Side-chain changes in a nanobody modelled against Pcc1

An exposed strand edge beside a partly greasy helical face poses a double chemical problem: a binder must satisfy backbone hydrogen bonds along the strand while covering nonpolar side chains bordered by polar and acidic ones. The target offering this site is the transcription factor Pcc1 from Synchytrium, possibly a single domain of it. All structures and effects described here are computed, with each outcome resting on a score for the predicted interface rather than on a measurement.

Target sequence: MTSNASLPYKAELHIPFPTSRQAHIARTVLQVDKDPRPSESNKELAVLDGNVLHVIYRANSLKLARAAVNGFMDHVILVIQTLESFDDEAAI

Starting nanobody sequence: QVQLQESGGGLVQAGGSLRLSCAASGGPRFIAALAWFRQAPGKAREFAAGIIVRSGDTDYEDSVKGRFTISRDNAKNTMYLQMNSLKPEDTAVYYCAASLFYMTVNNKKIVDYQYWGKGTQVTVSS

Predicted structure:
Amino acid sequence: MTSNASLPYKAELHIPFPTSRQAHIARTVLQVDKDPRPSESNKELAVLDGNVLHVIYRANSLKLARAAVNGFMDHVILVIQTLESFDDEAAI
Amino acid sequence: QVQLQESGGGLVQAGGSLRLSCAASGGPRFIAALAWFRQAPGKAREFAAGIIVRSGDTDYEDSVKGRFTISRDNAKNTMYLQMNSLKPEDTAVYYCAASLFYMTVNNKKIVDYQYWGKGTQVTVSS
């Protein structure tokens, strides 16, 4: 991983999941949104250590990085709740 | 949804000890971070101690360092706060809090907590 001097502000979310399957599904679902201005901000999602989803925002301002993370948090909570509801039904 | 239940509060004399417990329930959710907050009468709720579940990394407010110990039972979904050498200024309602994820900025951990217990009263008399 390299630091990008043109997008110097970085915020990372660390989202653990009970299983690797849930982490990869969450990555796929949450990755749907594209960055509209990639020269000003971007988002990178990776599943690390098998079960932890990392969401990395890089932006050219702290205000933009914070806004992007805040807008993303509600989506993360919804995805976690949906995955847990679906897996509970399948387990029975 | 995650539900949190505190227990172990009560009345204790200054210099005494209490152990608070926080039990989590409400589904197969993996919790990323847990903390204790406290709210003294007439004051804002403030962070006291926190733990990152996966790494075991802990953090403490300066006023409780060396006196309070946060811990977690890996076999149970239960967090503890061991409070020693209690002072009257530790009198507060203590809240358990949980988050499904945490953030880092410049390698500094920042946690916004989404789930809160109802609180347990701790009263330290002189």

Numbering is sequential along each chain, not by an antibody scheme. Initially, the binder's CDR3 pairs with the target strand at E12 and H14, while CDR1 lies against target P16, F17, P18 and E84. Mutations are all in the binder, and each variant is compared with its parent, the best design so far.

P28R in CDR1 with Y102S in CDR3 leaves predicted binding about unchanged, and the parent is kept. Proline's contact with target E84 disappears, and arginine finds no lasting partner. Serine gives up the ring's packing on target H14 but keeps the backbone hydrogen bond, which suggests that strand pairing does not require an aromatic residue here.

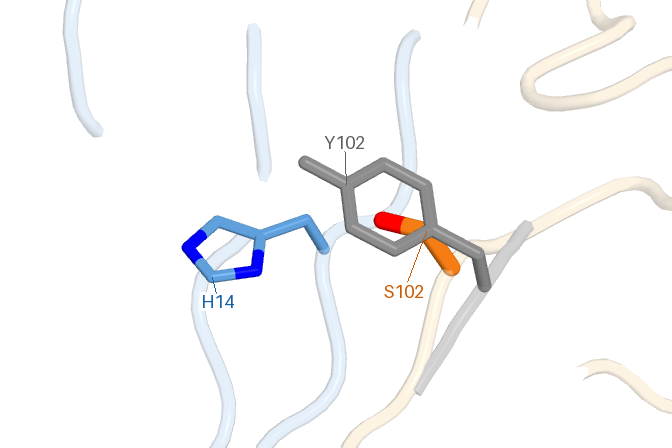
Y102S beside target H14, with the old side chain in gray, the new one in orange and target residues in blue. Throughout, dashed lines are the polar contacts of just the one model drawn; a bond that most other predictions lack is treated as absent in the text.

With R29K in CDR1 and Y102D, predicted binding is reduced. Arginine has a salt bridge and a backbone hydrogen bond to target E84, whereas lysine, despite the same charge, settles on nothing. Aspartate preserves the contacts with target H14, although binder T104 loses its own. Either mutation could be responsible.

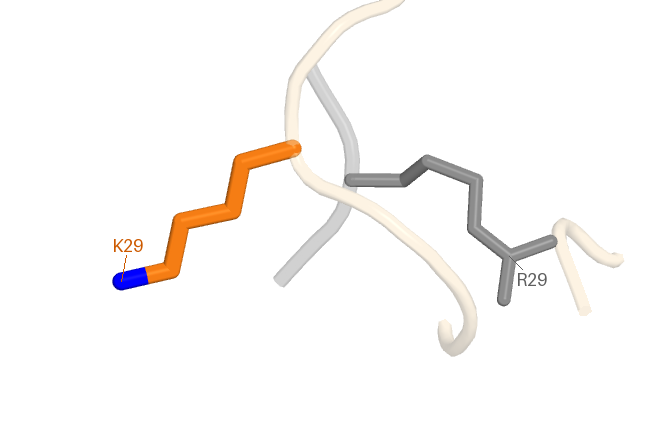
R29K, with the old binder laid onto the new pose and no target residue near enough to draw.

The pair P28N and T104K, the latter in CDR3, comes out level in the prediction and is not retained. Asparagine forfeits proline's contact with target E84. Lysine loses threonine's hydrogen bond to target H14 but still rests against it and pairs with the backbone of E12.

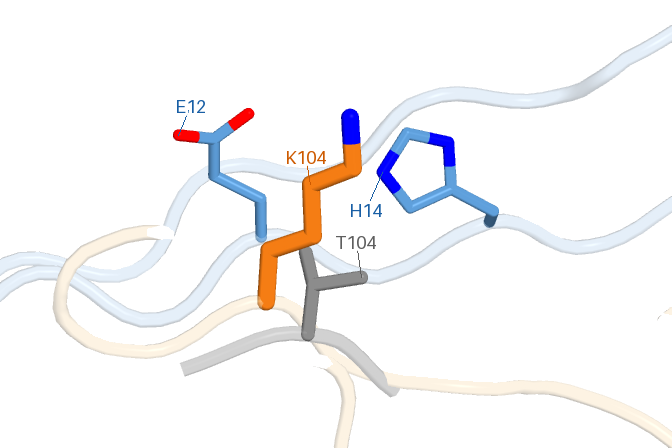
T104K with target E12 and H14.

F101Y in CDR3 likewise makes no appreciable difference to the score. Phenylalanine sits between strand and helix, among target L13, I15, M73 and V76; tyrosine keeps only I15 and M73. The added hydroxyl finds no hydrogen-bond partner in this nonpolar groove, and the parent stands.

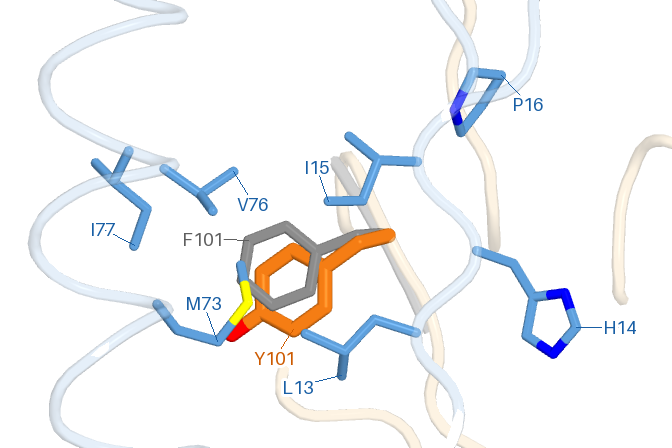
F101Y among target L13, I15, M73, V76 and neighbouring residues.

R29N is predicted to boost binding and becomes the parent. The small, neutral asparagine abandons all of arginine's interactions with target E84 and lies against P18 instead. The salt bridge is evidently dispensable, perhaps because exposed ion pairs gain little over being solvated. The contacts do not fully explain the gain, since binder F101 also loses some packing.

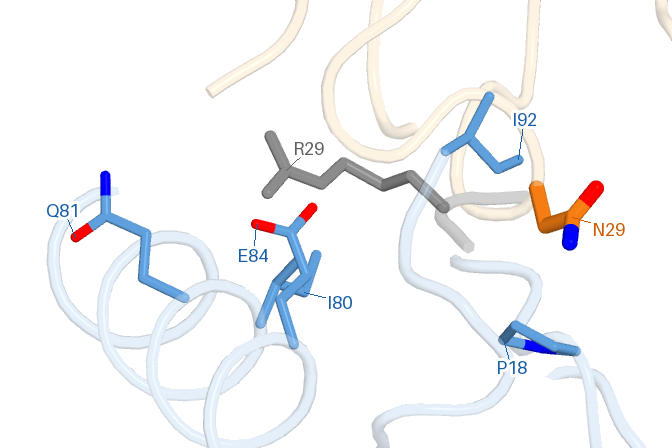
R29N near target P18, I80, Q81 and E84.

Combining A32I in CDR1 with Y102L makes the modelled interface deteriorate. Alanine touches target P16, but the bulkier isoleucine makes no consistent contact. Leucine only grazes the target strand, without the backbone bond to H14. The binder shifts, gaining bonds at target P8 and K10 while releasing P18 and I80. Crowding at position 32 is plausible, though not tested separately.

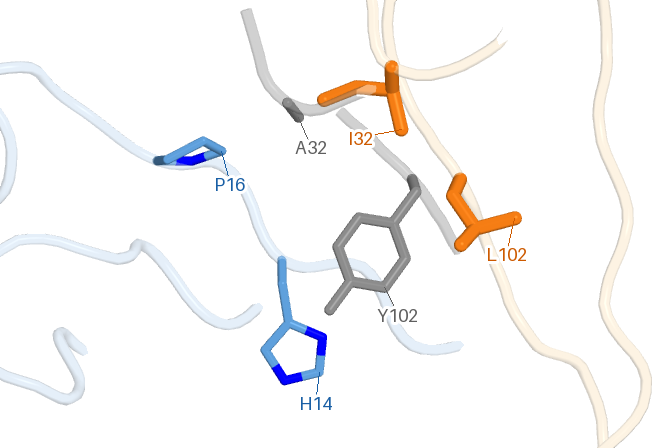
Y102L and A32I with target H14 and P16.

Y102R alone is inferior by the score. Like tyrosine, arginine bonds to the backbone of target H14 and lies against that residue. Binder T104 loses its hydrogen bond to H14, but new bonds form elsewhere, so the contacts give no clear cause.

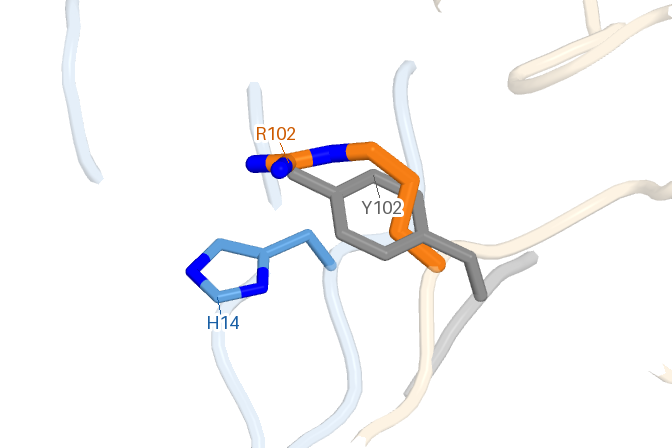
Y102R beside target H14.

When F30Y in CDR1 is joined by F101M, predicted binding is improved, and both are carried forward. The ring at position 30 still covers target F17, P18, I80 and E84, and its new hydroxyl adds hydrogen bonds to Q22 and D87. At position 101, the parent's phenylalanine reaches only target L13 and M73, whereas methionine also meets I15, V76 and I77, probably because a flexible chain can follow the groove. Both changes look favorable, but their shares cannot be separated.

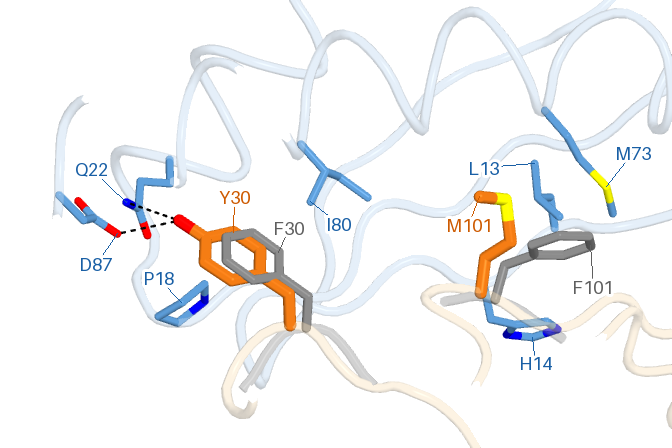
F30Y and F101M with target L13, P18, Q22, M73, I80 and D87.

A variant with L100Y and Y102L, both in CDR3, comes out behind in the prediction. Position 100 leaves target I80 for V69 and M73, with a hydrogen bond to N70. Position 102 now pairs with target E12 instead of H14. The binder thus adopts a different pose, with the strand out of its former register.

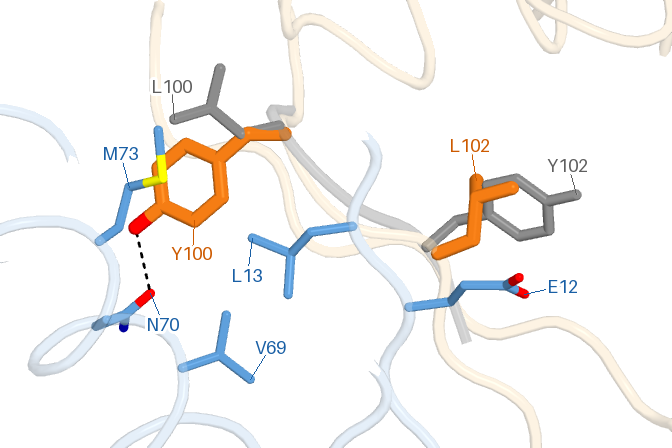
L100Y and Y102L near target E12, L13, V69, N70 and M73, with the old binder laid onto the new pose.

Y30K with Y102W is predicted to diminish binding sharply. Lysine forms a salt bridge with target E84 but surrenders the packing on F17, P18 and I80 and the bonds to Q22 and D87. Tryptophan keeps tyrosine's contacts with target H14. The uncovered patch around position 30 is the likelier cause, although tryptophan may contribute.

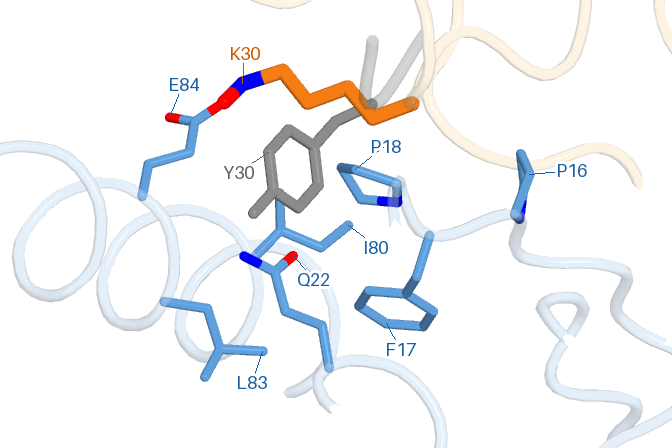
Y30K near target F17, P18, Q22, I80 and E84.

Y30F together with T104Y is also far inferior by the score. Phenylalanine preserves the ring's packing but cannot hydrogen-bond to target Q22 or D87. Tyrosine at 104 keeps the backbone pairing with target E12 yet loses threonine's bond to H14. Because that bond was lost without penalty in the T104K variant, suspicion falls on the missing hydroxyl at 30 or the added bulk at 104.

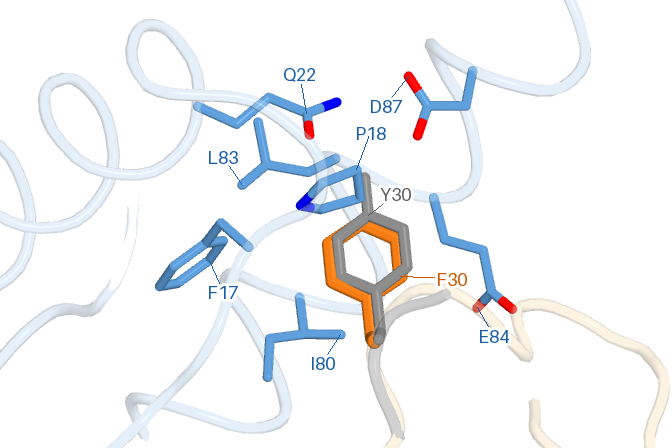
Y30F with target F17, P18, Q22, I80, E84 and D87.

Predicted binding is reduced by Y102F alone. Removing the hydroxyl leaves the backbone bond and packing at target H14 intact, while binder M101 and Q114 lose touch with target I77. Nothing at the mutated position itself explains the decline.

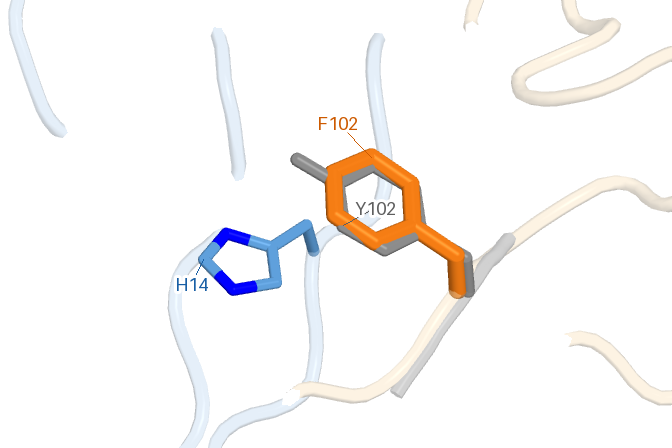
Y102F beside target H14.

With L100Y on its own, the modelled interface deteriorates. Tyrosine again leaves target I80, which leucine covers, to lie on M73 and hydrogen-bond to N70. The new polar bond apparently does not repay the lost aliphatic packing, and the larger ring may fit poorly beside I80.

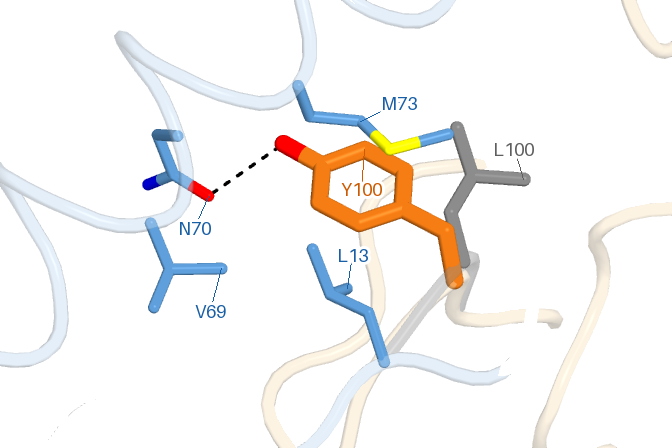
L100Y near target L13, V69, N70 and M73, with the old binder laid onto the new pose.

Y102L paired with D112K, further along CDR3, comes out ahead in the prediction and is adopted as the parent. Leucine loses the packing on target H14 but this time holds the backbone bond. Aspartate at 112 scarcely reaches target M73, whereas the longer lysine lays its hydrocarbon chain against it and hydrogen-bonds to N70. Binder M103 also gains packing on target L13 and M73. The new contacts point to lysine, but neither mutation is tested alone.

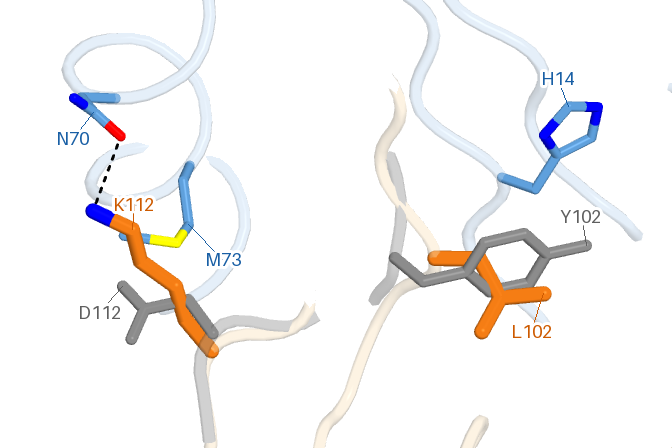
Y102L and D112K with target H14, N70 and M73.

N29L is predicted to diminish binding. Although similar in size to asparagine and more hydrophobic, leucine fails to keep the contact with target P18, and the adjacent binder Y30 loses its bond to target D87. Asparagine may help CDR1 hold a shape that positions this tyrosine.

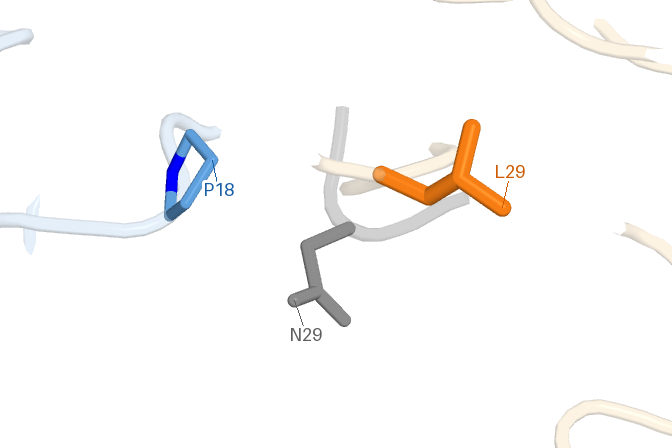
N29L near target P18.

Y30E comes out behind in the prediction. Tyrosine spans target F17, P18, I80, L83 and E84 and bonds to Q22 and D87, while glutamate touches only P16. A carboxylate is a poor cover for this nonpolar patch and is probably repelled by E84 and D87.

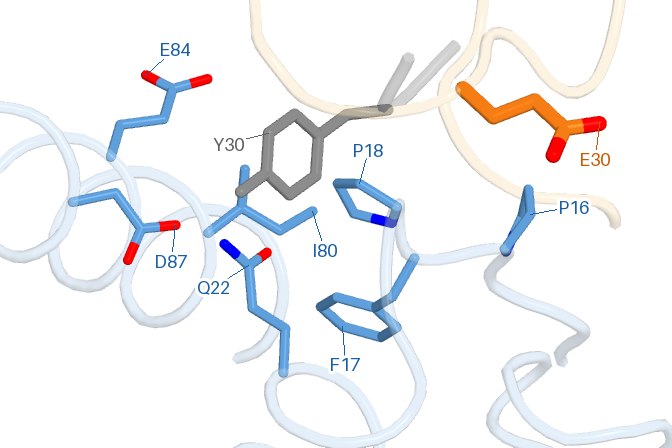
Y30E near target P16, F17, P18, Q22, I80, E84 and D87.

The best design overall carries R29N, F30Y, F101M, Y102L and D112K. It is far superior to the start by the score, and its interface is predicted with confidence.

Final nanobody sequence: QVQLQESGGGLVQAGGSLRLSCAASGGPNYIAALAWFRQAPGKAREFAAGIIVRSGDTDYEDSVKGRFTISRDNAKNTMYLQMNSLKPEDTAVYYCAASLMLMTVNNKKIVKYQYWGKGTQVTVSS

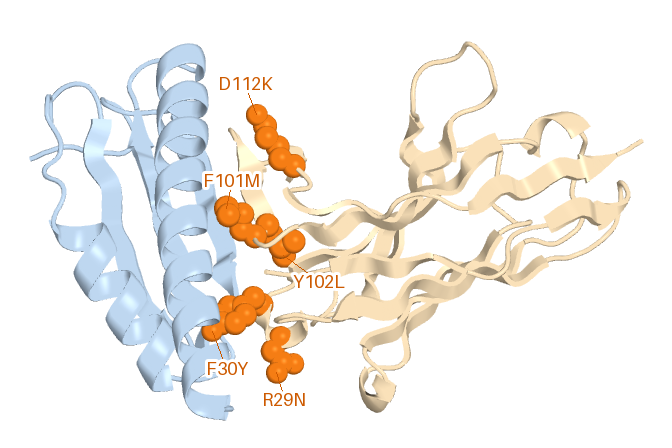
The final complex, with the target in pale blue, the binder in pale orange and side chains differing from the start as orange spheres.

Against this target, the predictions favor a CDR3 whose backbone at positions 102, 104 and 106 pairs with target H14, E12 and K10. Nonpolar residues cover the adjoining surface: leucine at 100 on target I80, and methionines at 101 and 103 across L13, I15, V69, M73 and V76. Lysine at 112, favored in company with leucine at 102, reaches target N70 and M73. In CDR1, the predictions favor asparagine at 29 beside target P18, and tyrosine at 30, whose ring covers F17, P18 and I80 while its hydroxyl reaches Q22 and D87.

They disfavor glutamate at 30, leucine at 29, tyrosine at 100, and arginine or phenylalanine in place of tyrosine at 102. Lysine at 30 and added bulk at 32 or 104 are also suspect, though seen only in paired mutations. A salt bridge to target E84 appears unnecessary, and new polar contacts do not seem worth sacrificing the nonpolar packing around I80.